A tyrosine on one of the target's helices marks this site, which spreads over helix, strand and loop and carries several acidic side chains. The target is a VOC domain-containing protein from Eubacteriales, possibly one domain of it, and the binder is a nanobody.

Target: MPQISNNCMHLGLRVRDYQATMAFYYDAMGFEEVFTLTMRDFYETMSNSEDGKNIQRTKPDDAVWLTYLRIKDEQYLEIFPVDPEEIIPADPRASFFHFSLQVDDIYEAVIQLKEKGVTVYNLHIDALENHPAPEPFKAVTGRCGSRLAWIKDPDGNLIEVMELTKNSMQRKLDGR

Starting nanobody: EVQLVESGGGLVQAGGSLRLSCVASGIIRDLRVMAWYRQPPGNERDWVATITKVTTNYADSVKGRFTVSRDNAKNTLYLQMNSLEPEDTATYYCWDKHREIWGQGTLVTVSS

Co-folded model of the target and the binder:
Amino acid sequence: MPQISNNCMHLGLRVRDYQATMAFYYDAMGFEEVFTLTMRDFYETMSNSEDGKNIQRTKPDDAVWLTYLRIKDEQYLEIFPVDPEEIIPADPRASFFHFSLQVDDIYEAVIQLKEKGVTVYNLHIDALENHPAPEPFKAVTGRCGSRLAWIKDPDGNLIEVMELTKNSMQRKLDGR
Amino acid sequence: EVQLVESGGGLVQAGGSLRLSCVASGIIRDLRVMAWYRQPPGNERDWVATITKVTTNYADSVKGRFTVSRDNAKNTLYLQMNSLEPEDTATYYCWDKHREIWGQGTLVTVSS
Repeated sequence: MPQISNNCMHLGLRVRDYQATMAFYYDAMGFEEVFTLTMRDFYETMSNSEDGKNIQRTKPDDAVWLTYLRIKDEQYLEIFPVDPEEIIPADPRASFFHFSLQVDDIYEAVIQLKEKGVTVYNLHIDALENHPAPEPFKAVTGRCGSRLAWIKDPDGNLIEVMELTKNSMQRKLDGR
Repeated sequence: EVQLVESGGGLVQAGGSLRLSCVASGIIRDLRVMAWYRQPPGNERDWVATITKVTTNYADSVKGRFTVSRDNAKNTLYLQMNSLEPEDTATYYCWDKHREIWGQGTLVTVSS
């Protein structure tokens, strides 16, 4: 049966603090910026449609509308700054739970994350409860055979940091 | 540490042209969102133009007369100002939105 889609193109985030978000994803994680669009670009796009005639200009023209970051290859993060009062806080019962970033070596990744001021957790529940991993860091090996750590971005979105090992189900069962 | 240094300001007659430069120095991975602002004497800073990798935007008061551009190889931002008017008299600043740093400014005086 042919697959309709190819890769996952991007994840979209509404963020409360654009500068903190960029410090996390662009500066700390090192994602490459593909492009940024401004609120002036947004307003000009909307003025060409009937629905756009109803749009109130509530943000300065030079404010950021969105930033598109490349994680790797054709995998991206799409960032939309919003006013803090417009965002619904992270809810542990939300259908969207987390996303995962692969790393080559979990211990090296954790060292770098800590040097950049990112708090590291052993389990997702530790992250939700703000219980940092004890020193020295010891990675948990998941039931899938992969080594894991957890982090949160500035809005509290959960991120699983995963090192694939020779015992990882992703490799053994998927022919990798 | 990144620093921004503007240059190219001076005295010019109405109707004239000037080209401003803003050189970014230091260890620079990338210049992202850059802008020009201006501060007329005794007034607040006003937005003039913004440039990203894919778009340029202008305040209505300068659209059609001013052009922002950049040379990424030289980490330099430009503002070409044509058909200058006395109301364009101001100190012009470049702004790095990502790093939240200002340059020192360069004075442009447009005489009648």

Numbering runs sequentially along each chain, not by an antibody scheme. All structures and all effects on binding here come from prediction, and none from a bench experiment. Each mutant is built on and compared with the reference, the best design so far, which at first is the starting nanobody.

The first mutant combines Asp30→Gln in CDR1 with Thr50→Asn and Thr52→Asn in CDR2, and ranks far worse. The model cannot place it reliably. In the reference, Asp30 sits near the like-charged target Glu33, Thr50 only grazes the target, and Thr52 rests on target Thr36 and hydrogen-bonds to its backbone. Any relief from removing the charge may be outweighed by the CDR2 edits.

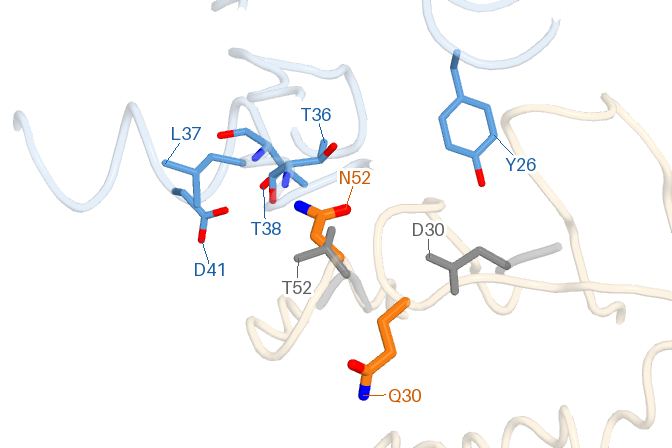
Asp30→Gln and Thr52→Asn overlaid on the reference pose near target Tyr26, Thr36 and Thr38, with old side chains gray, new ones orange and target residues blue. Throughout, dashed lines are the polar contacts of just the one model drawn; the discussion ignores those that don't recur across predictions.

With Arg32→Trp, Thr52→Asn and Lys53→Arg, predicted affinity is far lower. Arg32 in CDR1 forms a salt bridge with target Glu33, lies against target Tyr26 and hydrogen-bonds to target Tyr18, Thr36 and Thr67. Tryptophan cannot reproduce that network, but Thr52 and Lys53, which both bond to the target's strand backbone, change too. No dependable pose emerges to separate the causes.

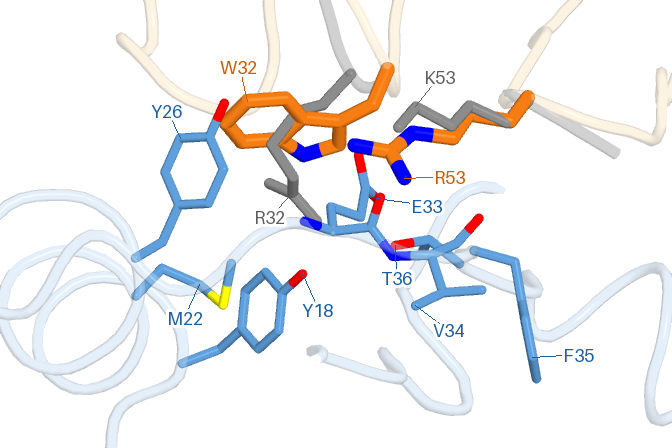
Arg32→Trp and Lys53→Arg overlaid on the reference pose, with target Tyr18, Tyr26, Glu33 and Thr36.

Arg32→Asn paired with Glu100→Gln in CDR3 has a large negative predicted effect, and the binding mode becomes uncertain. Asparagine is too short to span arginine's partners and cannot form its salt bridge. Glu100, which lies against target Gln19, also loses its charge, so either edit could contribute.

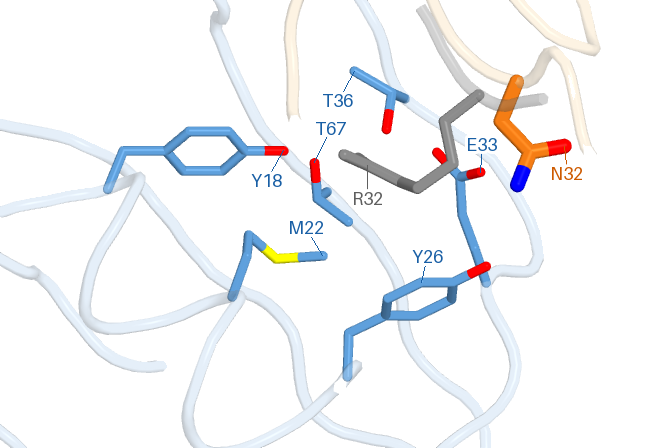
Arg32→Asn overlaid on the reference pose, among target Tyr18, Tyr26, Glu33 and Thr36.

Thr50→Ser and Asn57→Tyr, both in CDR2, rank far worse. Asn57 hydrogen-bonds to target Thr38 and Asp41 and leans on target Arg40. A bulky ring may not fit this polar spot, though that is an inference, since the mutant has no settled pose and Thr50 changes too.

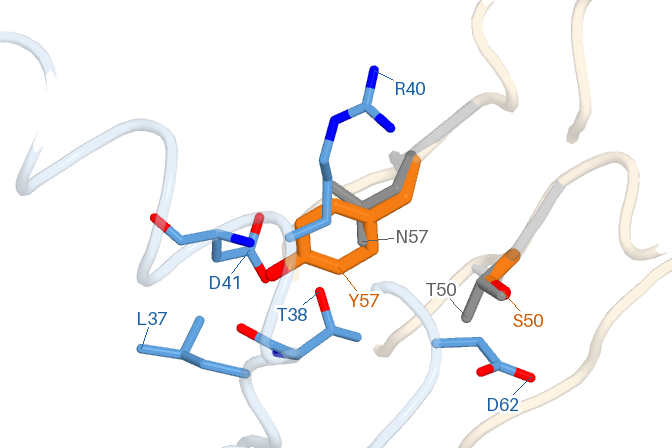
Asn57→Tyr and Thr50→Ser overlaid on the reference pose, beside target Thr38, Arg40, Asp41 and Asp62.

For Val33→Ile in CDR1 and Lys97→His in CDR3, predicted affinity is higher. Ile33 sits on target Thr36 as valine did, while binder Thr52 stops packing there. His97 keeps the backbone hydrogen bond to target Gln19 but gives up lysine's contact with target Val64. These contacts do not explain the gain. Both edits enter the reference.

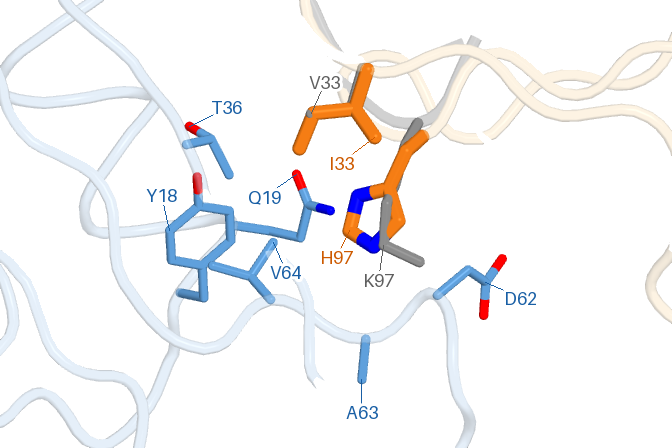
Lys97→His and Val33→Ile, with target Gln19, Thr36, Asp62 and Val64.

On this background, Arg32→Asn with Glu100→Gln again ranks far worse and cannot be docked with confidence. Arg32 still bridges to target Glu33 in the reference, and Glu100 adjoins target Gln19. Evidently Ile33 and His97 do not compensate for changing this pair.

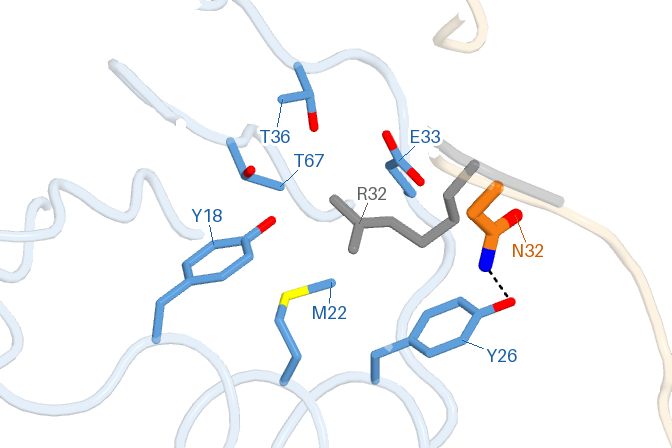
Arg32→Asn, with target Tyr18, Tyr26, Glu33 and Thr36.

The predicted effect of Thr55→Asp, Asn57→His and Tyr58→Val in CDR2 is strongly negative, leaving the pose undefined. Thr55 and Asn57 both hydrogen-bond to target Asp41, so Asp55 would plausibly set one carboxylate against another. Tyr58 bonds to target Arg40 through its backbone, which valine could in principle still do.

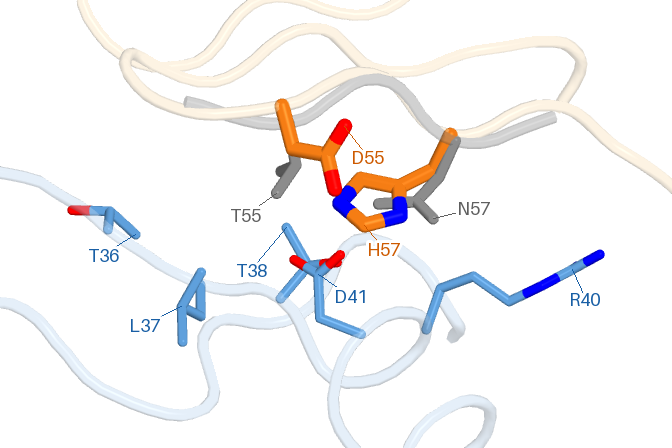
Asn57→His and Thr55→Asp overlaid on the reference pose, near target Thr38, Arg40 and Asp41.

Arg29→Lys, Lys53→Arg and Asn57→Ser preserve every charge, yet rank far worse, with no trustworthy pose. Arg29 in CDR1 hydrogen-bonds to the backbone of target Tyr26, Gly30 and Phe31, an arrangement that probably suits a broad guanidinium better than lysine's single amine. Lys53, now salt-bridged to target Glu33, and Asn57 at target Asp41 are altered as well.

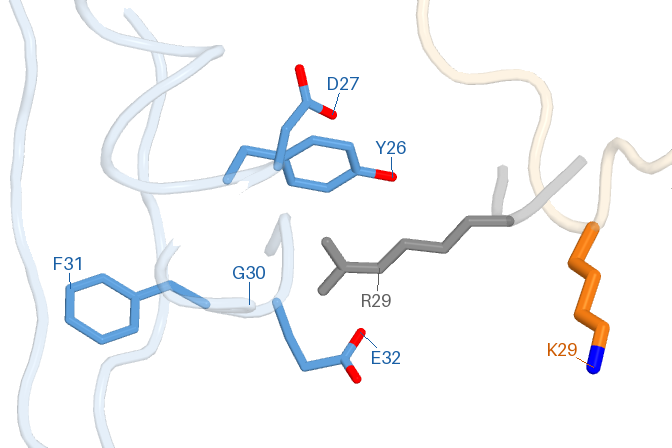
Arg29→Lys overlaid on the reference pose, by target Tyr26, Asp27, Gly30 and Phe31.

Ile33→His, Ala35→Arg and Asn57→Arg give far lower predicted affinity and no clear placement. Ile33 loses its aliphatic surface for target Thr36, and Ala35 in CDR1, which has no lasting target contact, becomes much larger. Arg57 would sit near the like-charged target Arg40. Crowding and repulsion are both possible.

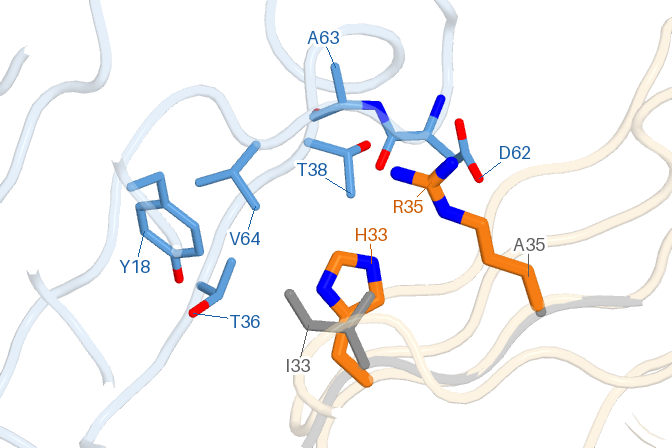
Ile33→His and Ala35→Arg overlaid on the reference pose, with target Thr36, Thr38, Asp62 and Val64.

The mutant carrying Asp30→Gly, Arg32→Asn and His98→Ile ranks better. Gly30 removes the negative charge near target Glu33. Asn32 gives up arginine's salt bridge and its bonds to target Tyr18 and Thr36, hydrogen-bonding instead to target Tyr26 and Glu33. In CDR3, Ile98 trades histidine's bond to target Asp27 for packing across target Tyr18, Met22 and Tyr26, a hydrophobic patch. The shorter Asn32 may leave it room, which could explain why asparagine fares differently here.

Elsewhere, binder Arg29 gains a salt bridge with target Asp27, binder Trp47 and Thr50 gain hydrogen bonds to target Asp62, and binder Thr52 loses its bond to the backbone of target Thr36. All three edits carry forward.

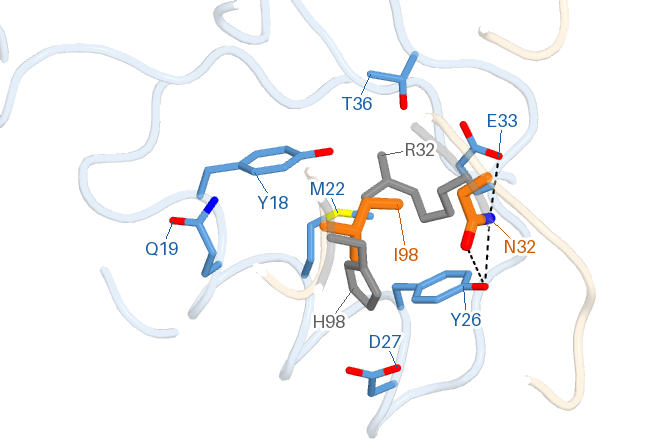
Arg32→Asn and His98→Ile, with target Tyr18, Met22, Tyr26 and Glu33.

Arg29→Glu, Thr50→Asn and His97→Phe have a large negative predicted effect, and the model finds no firm pose. Glu29 cannot donate hydrogen bonds to the target backbone and would face target Asp27 with like charge. In this reference Thr50 and His97 both hydrogen-bond to target Asp62, which a phenylalanine ring cannot do.

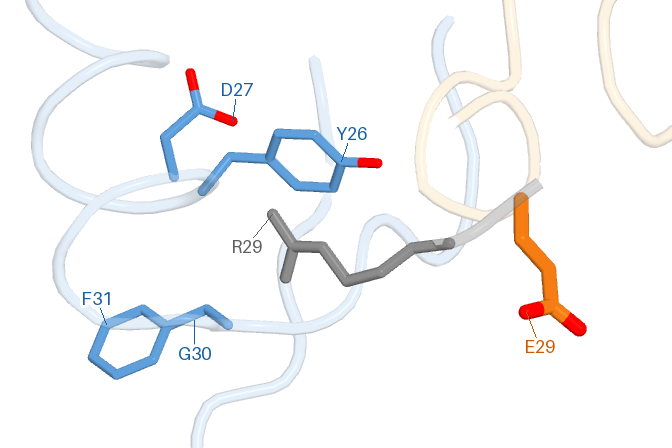
Arg29→Glu overlaid on the reference pose, by target Tyr26, Asp27, Gly30 and Phe31.

Predicted affinity is also far lower for Arg29→Gly, Thr50→Val and Ile98→Arg. Glycine removes the side chain that grips the target backbone, valine lacks the hydroxyl for target Asp62, and arginine brings charge to the patch around target Met22. With the pose unresolved, any of these could be responsible.

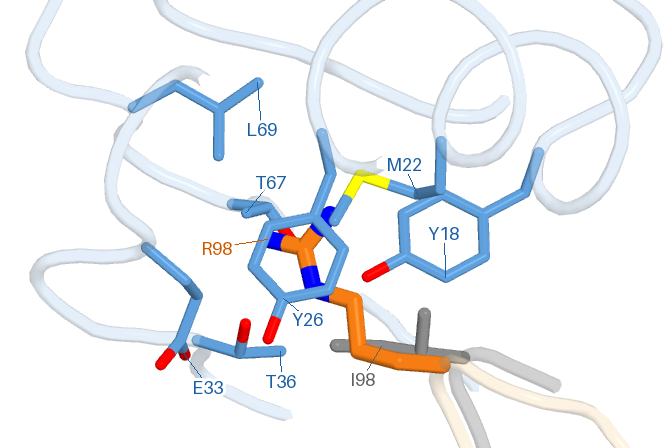
Ile98→Arg overlaid on the reference pose, among target Tyr18, Met22, Tyr26 and Glu33.

Asn32→Arg and Ile98→His restore two starting residues, and the mutant ranks worse. Arg32 recovers its salt bridge with target Glu33 and His98 its bond to target Asp27, and CDR2 gains contacts along the target strand. However, position 98 no longer packs against target Tyr18 and Met22, binder Arg29 loses its salt bridge, and binder Trp47 and Thr50 lose their bonds to target Asp62. Because Gly30 stays, this shows that Asn32 and Ile98 contribute as a pair, without dividing the credit between them.

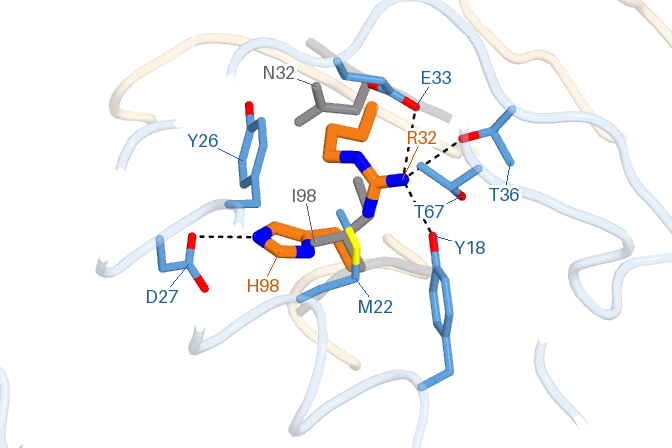
Asn32→Arg and Ile98→His, with target Tyr18, Met22, Tyr26, Asp27 and Glu33.

Arg29→Trp, Asn57→Asp and Arg99→Tyr rank far worse, without a credible pose. Tryptophan lacks arginine's charge for target Asp27, and Asp57 would put an acid beside target Asp41. Arg99 in CDR3 only brushes target Tyr26, so it seems the least likely cause.

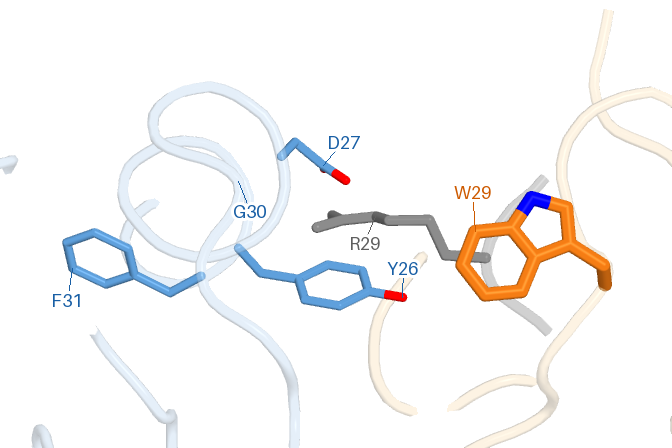
Arg29→Trp overlaid on the reference pose, by target Tyr26, Asp27, Gly30 and Phe31.

For Gly30→Ser with Asn32→Asp, the predicted effect is strongly negative and the placement uncertain. Gly30 scarcely meets the target, whereas Asn32 hydrogen-bonds to target Glu33. Aspartate replaces that donor with a charge that likely repels the glutamate, although serine may also restrict the CDR1 loop.

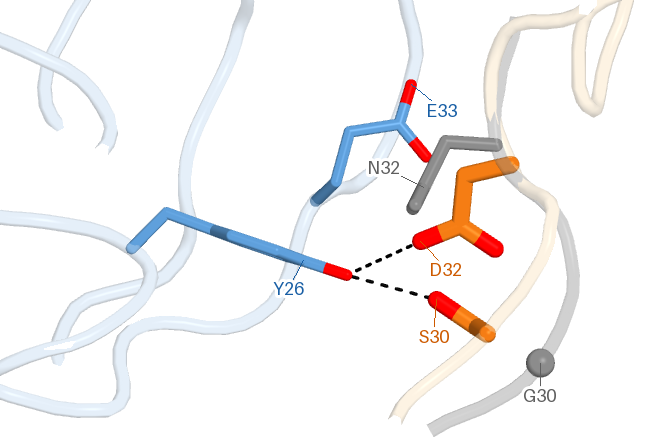
Asn32→Asp and Gly30→Ser, beside target Tyr26 and Glu33.

Ile33→Val and Tyr58→Phe leave predicted affinity about the same. Valine still sits on target Thr36, and Phe58 keeps the backbone bond to target Arg40, which needs no ring hydroxyl. This hints that the earlier gain owed more to His97 than to Ile33. The reference is unchanged.

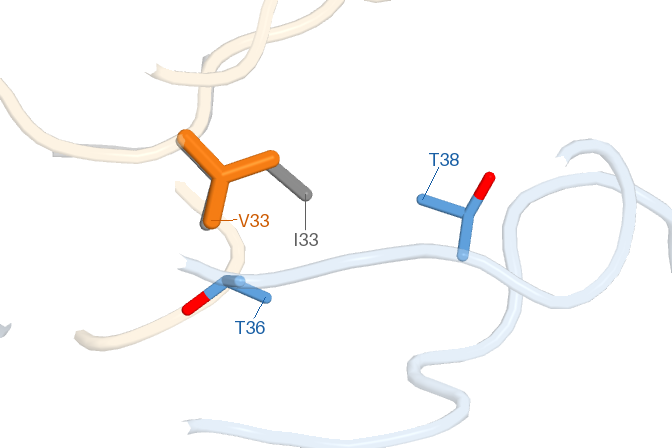
Ile33→Val, next to target Thr36 and Thr38.

Ile33→Tyr with Ile98→Arg ranks far worse, and no convincing complex forms in the model. Both edits replace a compact hydrophobic side chain with a larger, more polar one. Tyrosine may crowd target Thr36, and arginine seems ill suited to target Tyr18, Met22 and Tyr26.

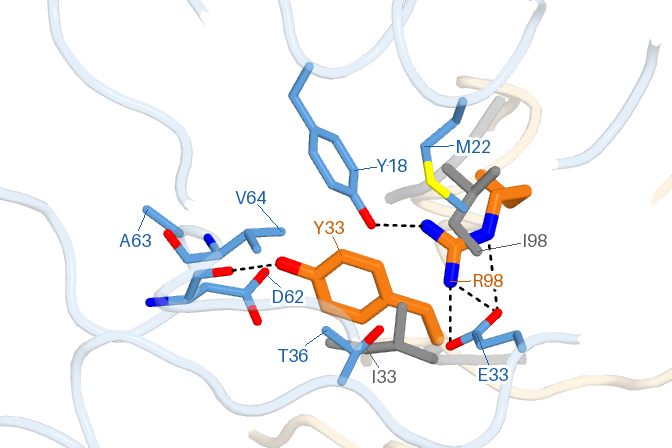
Ile98→Arg and Ile33→Tyr, with target Tyr18, Met22, Thr36 and Asp62.

Arg29→Ser, Ile33→Tyr and Glu100→Gln yield far lower predicted affinity, with the pose in doubt. Serine is probably too short to reach arginine's partners on the target backbone, and it cannot form the salt bridge to target Asp27. The edits facing target Thr36 and Gln19 may add to the loss.

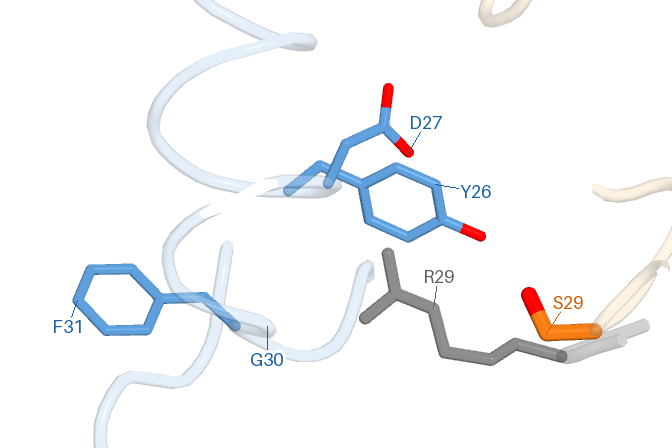
Arg29→Ser overlaid on the reference pose, by target Tyr26, Asp27, Gly30 and Phe31.

The best design overall carries Asp30→Gly, Arg32→Asn, Val33→Ile, Lys97→His and His98→Ile. It ranks far better than the start, and its interface is predicted with confidence.

Final nanobody: EVQLVESGGGLVQAGGSLRLSCVASGIIRGLNIMAWYRQPPGNERDWVATITKVTTNYADSVKGRFTVSRDNAKNTLYLQMNSLEPEDTATYYCWDHIREIWGQGTLVTVSS

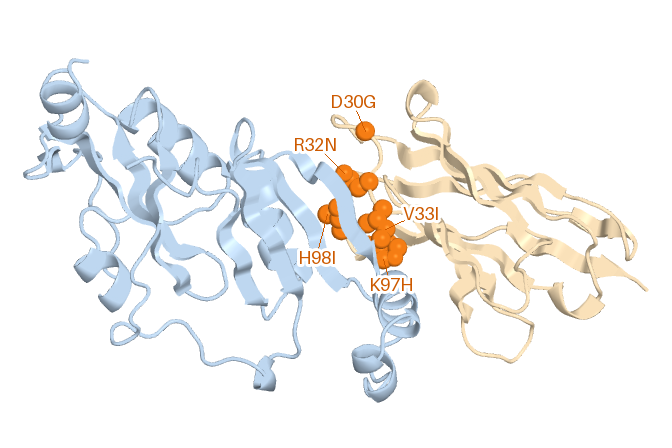
The whole final complex, with the target pale blue, the binder pale orange and side chains that differ from the start as orange spheres.

The predictions favor a binder that covers the target's Tyr18, Met22 and Tyr26 with an aliphatic side chain, Ile98, paired with a short neutral hydrogen-bonding residue, Asn32, at target Tyr26 and Glu33. Around these they favor Arg29 for the backbone near target Gly30 and the charge of target Asp27, Lys53 for target Glu33, and a compact valine or isoleucine at position 33 over target Thr36. Target Asp62 is met by donors from binder Thr50, His97 and framework Tyr37 and Trp47, and target Asp41 by the small polar Thr55 and Asn57. Target Arg40 pairs with framework Asp60 and the backbone of position 58, where either tyrosine or phenylalanine appears to serve.

The predictions disfavor acids facing target Asp27, Glu33 or Asp41, large rings at position 33, arginine at 98, and replacement of Arg29 or Asn57. Every mutant that alters Glu100, beside target Gln19, also ranks far worse. Because these edits always come in combination, each warning is an inference about the position rather than an isolated effect.